# A nanobody against an AlpA family transcriptional regulator

An arginine on a loop was the most distinctive residue of this site on the AlpA family transcriptional regulator from Pelomonas saccharophila, since both CDR1 and CDR3 of the starting nanobody converged on it. All structures and binding changes described here were predicted by computation, not observed in experiments.

Target sequence: MARLLRIESVLAQTGQARTTHYECVAAGTMTSPIKIGPRASAWPDDEVDAIVKARIGGATDDDLRRLVTRLHAERKALAAQREASHAA

Starting nanobody: EVQLVESGGGLVQAGGFLRLSCELRGSTVDEYSTAWFRQAPGKEREFVAGMDSDGFSLEFVKGRFTISRDNAKSTVYLQMSSLKPEDTAIYFCARADIGDMAVFPEYFDYWGRGTQVTVSS

Computed backbone of the complex, before any changes:
């Protein structure tokens, strides 16, 4: 089951300082947050987990940028699945 | 209507300092994410510094630029020190409709007109 994590939970999983986390977001080595309400954002837990596992495996920054690109593409697939469900 | 008015830009020699101000008219400064972006000629706007609603500050120009705010004046500041020619850009103040930290221009809903900072060598 997928969960949406607020920044504190993300940092607990990555072990990064908050500043480092946002540097990664800006550099494309962490996924962009999703708006979860009019005033809040969060990260999907499976994306955070995938990035942590990649780092454990020795991923380079280029590896992480490719992973983030793929994870963002997977978000688009979820949106397309939702639209297909509504059309059916 | 929310309006952001920057001031404090100008010409300064390398190694100098400036303080930019951004008055948020029609808005509080402490309920939303606010940020400074800059844009050099031929480049895209880039994040310089930001502050979220909880007061967490993020500065990408390490050790040289500091963001702060004055809630009573509805004003956000960028203290710039040890300025270099590469800091030459138009500096923009921005406010998002969210309180959480944001680092991309598309997350910001209100923008000032910008103030020119030029650092001569």

With each chain numbered sequentially, that arginine was target Arg39. Nearby, binder Asp100 paired with target Arg6, while CDR2, CDR3 and part of the framework covered a target helix centered on Tyr22. Each variant was made from, and compared with, the incumbent, the best design up to that point.

## F56K

Replacing Phe56 in CDR2 with lysine reduced predicted binding. The ring had rested against target Arg18 and Tyr22, whereas lysine only grazed Arg18. New contacts elsewhere, including a backbone hydrogen bond from binder Ser57 to target Arg18, apparently did not repay the lost packing.

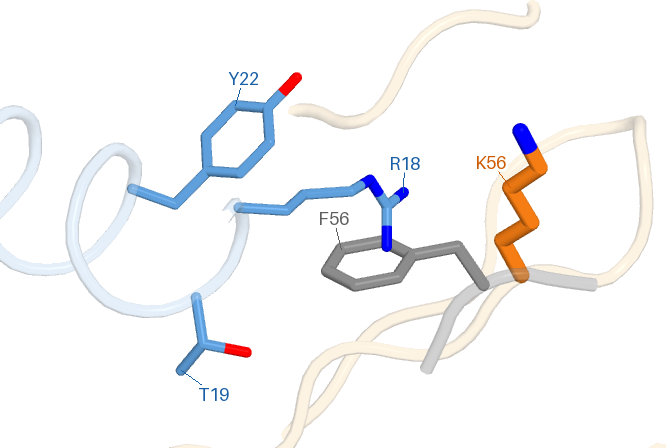
F56K, with the old side chain in gray, the new one in orange, and target Arg18, Thr19 and Tyr22 in blue. In every panel, a dashed line is a polar contact in that particular model; some don't hold up in repeat predictions, and the text doesn't count them.

## Y107L

The variant with leucine for Tyr107 in CDR3 ranked lower. Tyrosine had lain against target Pro33 and hydrogen-bonded to its backbone; leucine, shorter and without a hydroxyl, hardly reached it. Binder Glu31 also lost its bond to target Arg39, and binder Val103 its contact with target Ala26.

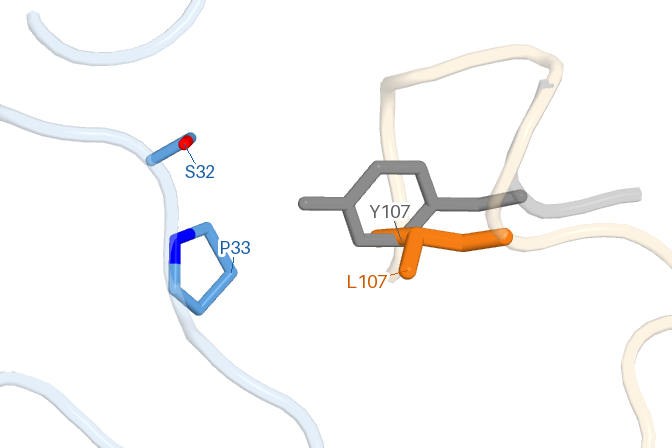
Y107L beside target Ser32 and Pro33.

## L58H

Histidine in place of CDR2 Leu58 came out far behind in the prediction. Leucine had sat against target Thr19 and Tyr22. The variant could not be placed reliably on the target, so a poor fit between the polar ring and this patch remained only an inference.

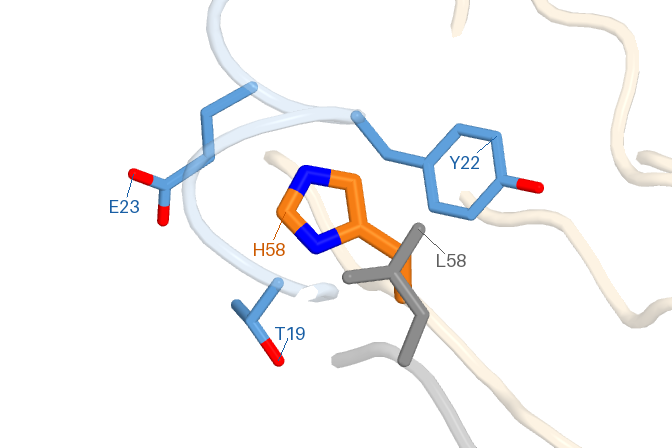
L58H with target Thr19, Tyr22 and Glu23.

## D97S

Changing Asp97 in CDR3 to serine left predicted binding essentially unchanged, and the incumbent stayed. Aspartate had only brushed target Pro38 and Arg39, and serine was equally peripheral beside target Lys35 and Pro38.

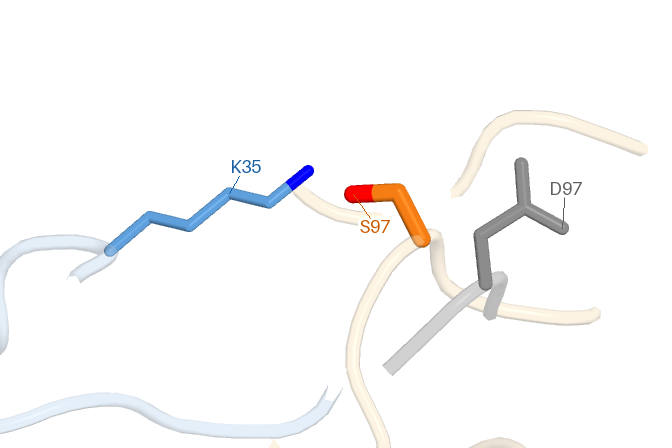
D97S near target Lys35.

## D100E

Lengthening CDR3 Asp100 to glutamate was computed to be unfavorable. Both acids formed the salt bridge to target Arg6, contacted target Ala40 and hydrogen-bonded to the backbone and side chain of target Ser41. The contacts thus did not explain the result, though fitting an extra methylene into the same network may have cost strain or flexibility.

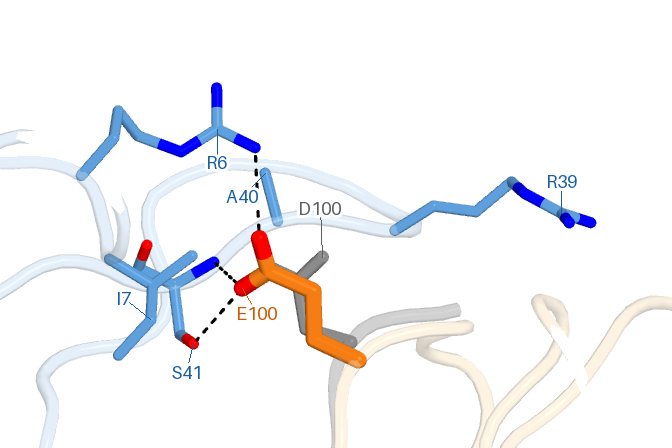
D100E among target Arg6, Ile7, Arg39, Ala40 and Ser41.

## M101F

With phenylalanine replacing Met101 in CDR3, the design ranked lower. Either side chain lay against target Tyr22, but binder Val103 now lost its own contact with that tyrosine, while binder Leu58 gained one with target Glu23. Flexible methionine may have shared the surface more easily than a rigid ring.

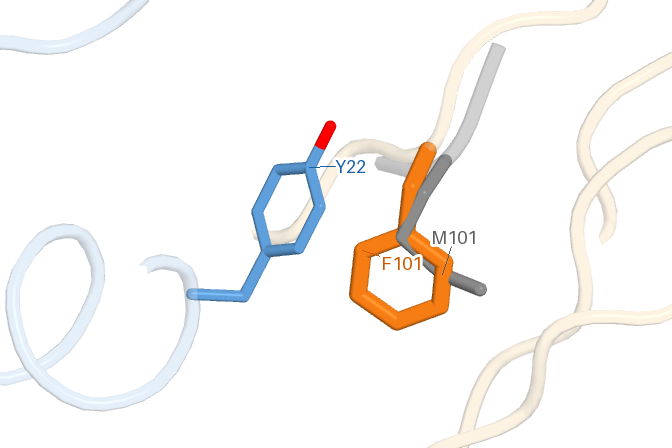
M101F beside target Tyr22.

## E31Y

Tyrosine for Glu31 in CDR1 ranked about level with the incumbent and was not kept. The hydrogen bond to target Arg39 came from the binder backbone and survived the swap. The ring added packing against that arginine, with no evident benefit.

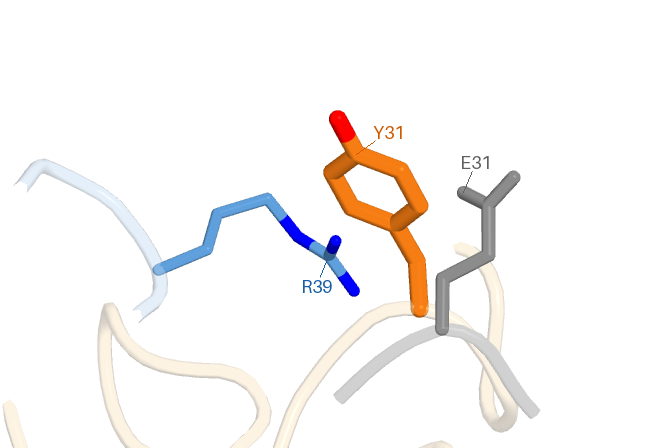
E31Y next to target Arg39.

## F56S

Serine in place of CDR2 Phe56 came out behind in the prediction. It gave up the ring's packing against target Arg18 and Tyr22, keeping only a glancing contact with Arg18. A new main-chain hydrogen bond between binder Asp100 and target Arg39 seemingly fell short of compensating.

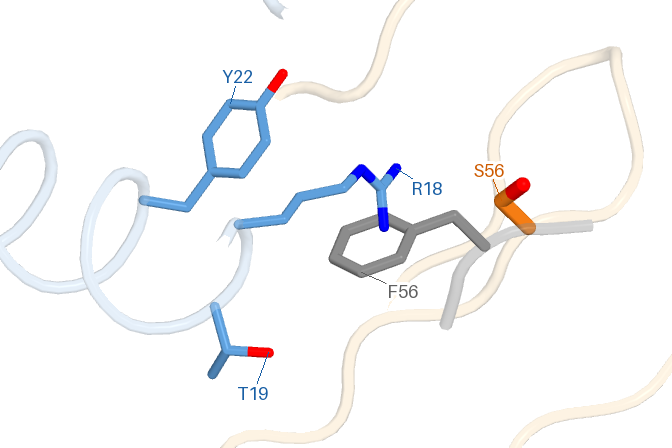
F56S with target Arg18, Thr19 and Tyr22.

## F56H

Predicted binding was also reduced when Phe56 became histidine. Although aromatic, this smaller, more polar ring merely skimmed target Arg18 and left Tyr22. In this background, every replacement tried had shed the same packing, the likely cause of the losses.

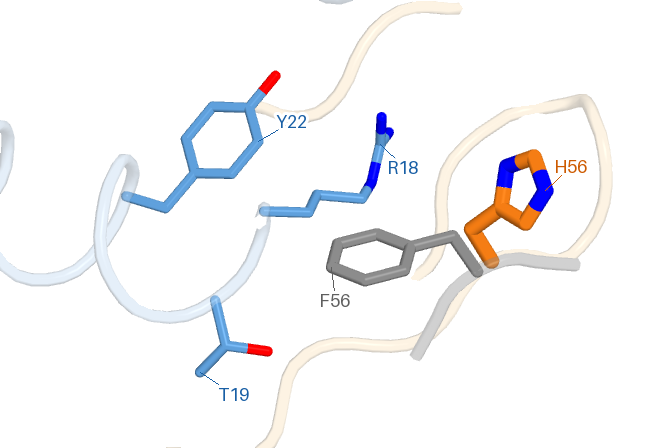
F56H alongside target Arg18, Thr19 and Tyr22.

## F104R

Exchanging Phe104 in CDR3 for arginine improved predicted binding, and this variant became the incumbent. Phenylalanine had touched target Val25, Ala26 and Ser32. Arginine kept the Val25 and Ala26 contacts and added a hydrogen bond to the Ala26 backbone. Carbonyls at the end of a helix are often free to accept such bonds, which probably suited a long side chain with a positive tip.

The rest of CDR3 adjusted too. Binder Val103 reached target Val25, binder Tyr107 took over target Ser32, and binder Asp100 traded its bond to the target Ser41 side chain for a main-chain bond to target Arg39.

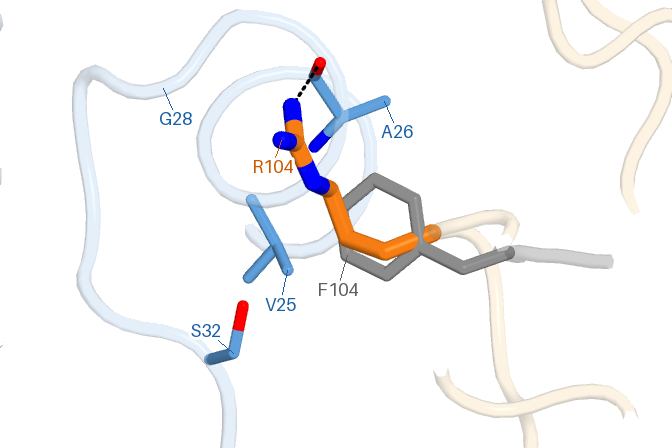
F104R with target Val25, Ala26, Gly28 and Ser32.

## D97G

Glycine at CDR3 position 97 was computed to be roughly neutral, so aspartate stayed. Both residues made only marginal contact with target Lys35 and Pro38. As with serine, the result suggested that this side chain contributed little.

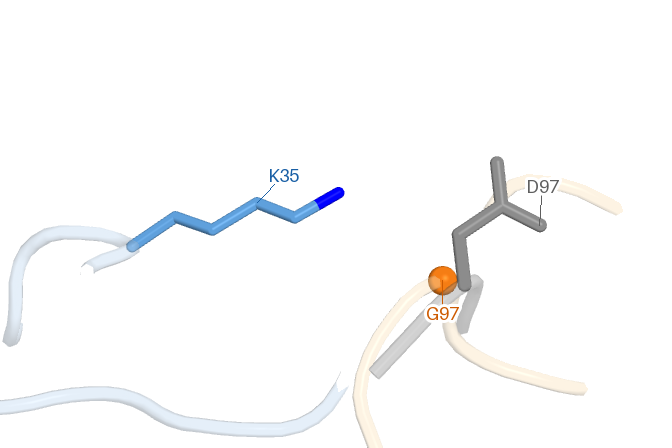
D97G near target Lys35.

## D100G

Cutting CDR3 Asp100 back to glycine ranked lower. The salt bridge to target Arg6 disappeared, as did the packing on Ala40 and the hydrogen bonds to the Arg39 and Ser41 backbones. Binder Glu31 also lost its bond to target Arg39, consistent with the aspartate anchoring this region.

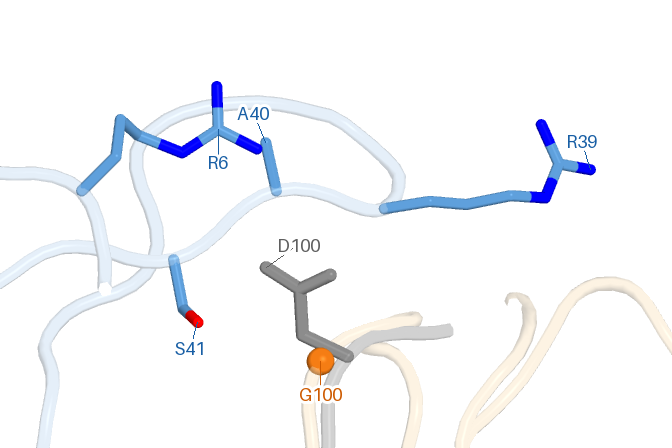
D100G among target Arg6, Arg39, Ala40 and Ser41.

## F56K

Lysine for CDR2 Phe56, now in the design carrying Arg104, came out ahead in the prediction and was carried forward. In this incumbent the phenylalanine had contacted target Arg18 but no longer Tyr22. Lysine preserved the Arg18 packing despite bringing like charges close, while binder Ser57 gained a backbone hydrogen bond to Arg18 and binder Phe60 met Tyr22.

Those gains had also appeared in the earlier F56K variant, so they alone could not explain the reversal. More plausibly, there was now less packing to lose.

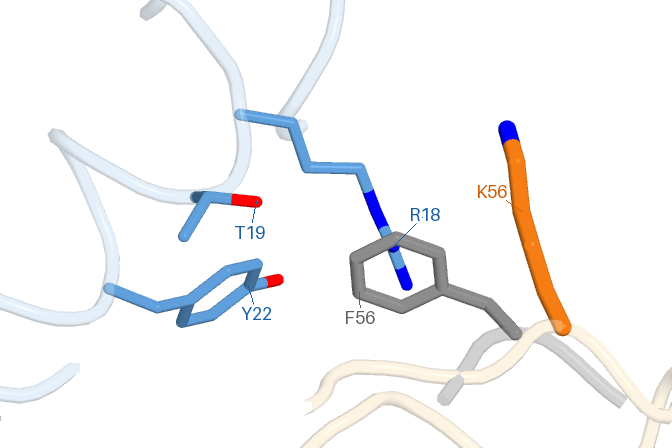
F56K with target Arg18, Thr19 and Tyr22.

## D54T

Predicted binding was about the same with threonine replacing Asp54 in CDR2, and the change was dropped. Neither residue made lasting contact with the target, so there was probably little at stake.

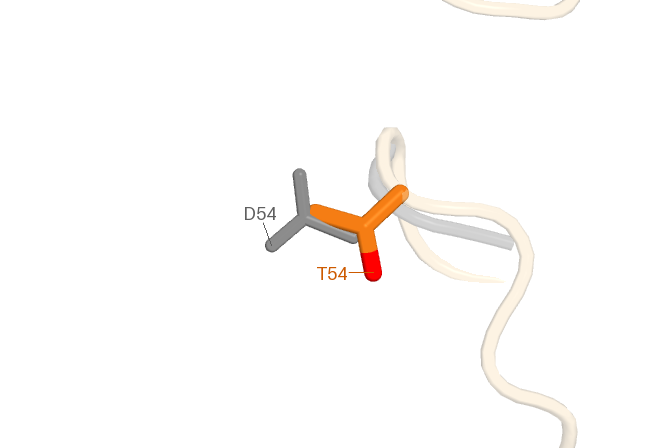
D54T, with no target residue close enough to be drawn.

## D100G

Glycine for Asp100, this time alongside Lys56 and Arg104, was computed to be strongly unfavorable. The network with target Arg6, Arg39, Ala40 and Ser41 again came apart. In addition, binder Gly99 lost its main-chain bond to target Arg39 and binder Lys56 left target Arg18. This wider loosening may explain the larger penalty, despite a new backbone bond from binder Asp97 to target Lys35.

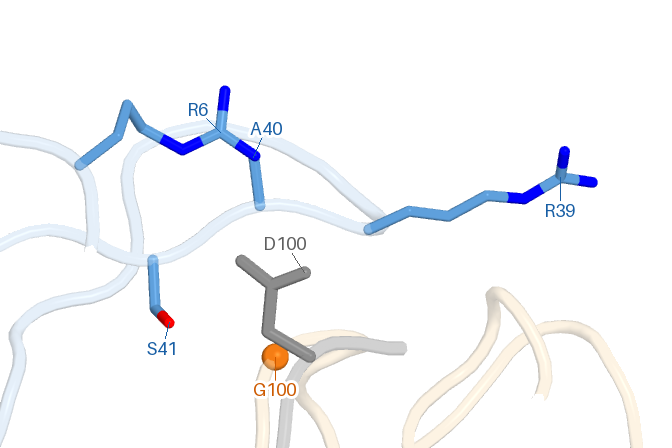
D100G beside target Arg6, Arg39, Ala40 and Ser41.

## A102R

Arginine in place of CDR3 Ala102 ranked higher and gave the new incumbent. Alanine had made no persistent contact, whereas arginine reached the backbone of target Pro33 with a hydrogen bond, a plausible source of the gain.

Other contacts shifted as well. Binder Asp30 and Ser53 gained hydrogen bonds to target Arg39, and binder Asp100 recovered the target Ser41 side chain. In exchange, binder Tyr107 lost its bond to Pro33, while binder Gly99 lost its bond to Arg39 and binder Glu31 its packing there.

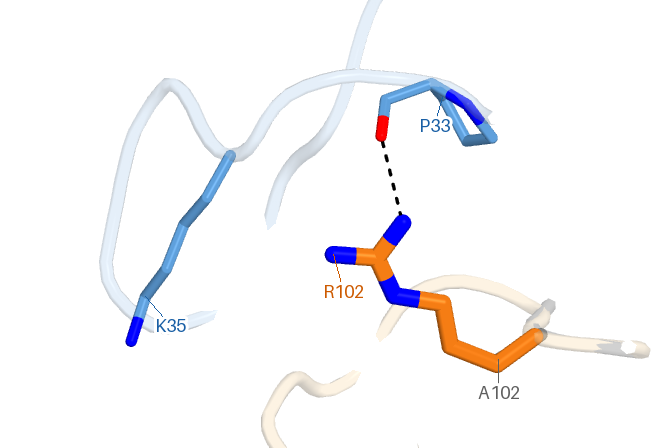
A102R with target Pro33 and Lys35.

## L58W

Enlarging CDR2 Leu58 to tryptophan greatly reduced predicted binding. As with histidine, no trustworthy binding mode emerged to show what replaced leucine's contacts with target Thr19 and Tyr22. Together, the two variants suggested a spot suited to a compact aliphatic side chain.

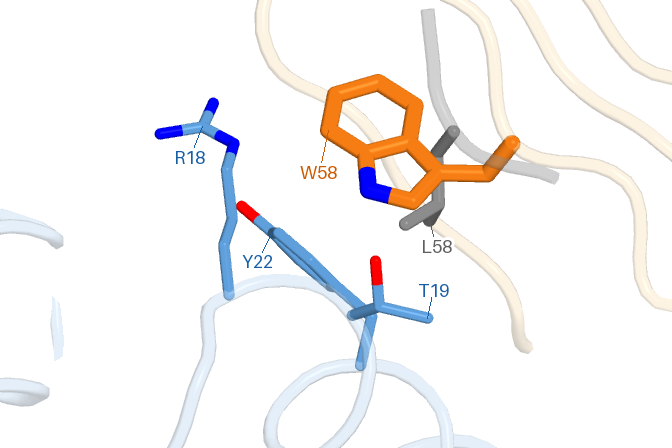
L58W near target Arg18, Thr19 and Tyr22.

## R104H

The variant with histidine for CDR3 Arg104 ranked far lower. Arginine had leaned on target Val25 and bonded to the Ala26 backbone; histidine scarcely met either, presumably for lack of reach. Binder Asp30 also lost its bond to target Arg39, although binder Arg102 gained packing against target Pro33.

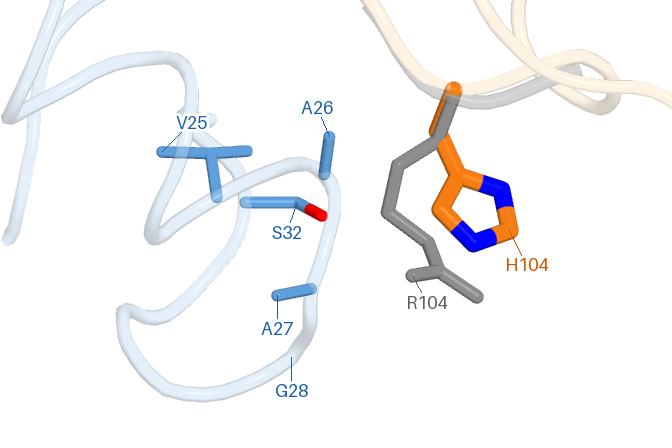
R104H with target Val25, Ala26, Ala27, Gly28 and Ser32.

## The final design

The best design overall carried F56K+A102R+F104R. It ranked far higher than the start, and its interface was predicted with confidence.

Final nanobody: EVQLVESGGGLVQAGGFLRLSCELRGSTVDEYSTAWFRQAPGKEREFVAGMDSDGKSLEFVKGRFTISRDNAKSTVYLQMSSLKPEDTAIYFCARADIGDMRVRPEYFDYWGRGTQVTVSS

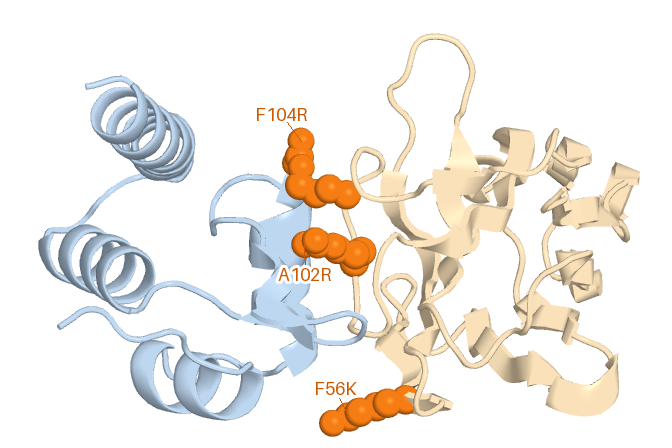
The whole final complex, with the target in pale blue, the binder in pale orange and the side chains that differ from the start as orange spheres.

## What this target wanted from a binder

The predictions favored aspartate at binder position 100, facing target Arg6 and Ser41, over both a longer acid and glycine. Around target Tyr22 they preferred leucine at 58 and methionine at 101 to the rings tried there. They rewarded arginines at 102 and 104, long enough to reach the backbone at target Pro33 and Ala26, and preferred tyrosine to leucine at 107, though that comparison preceded both arginines.

Position 56 depended on context: phenylalanine was favored at first, and lysine once Arg104 was present. The changes tried at binder positions 31, 54 and 97 made little difference. What the predictions most disfavored was putting histidine or tryptophan at 58, removing the Asp100 side chain, or shortening Arg104 to histidine.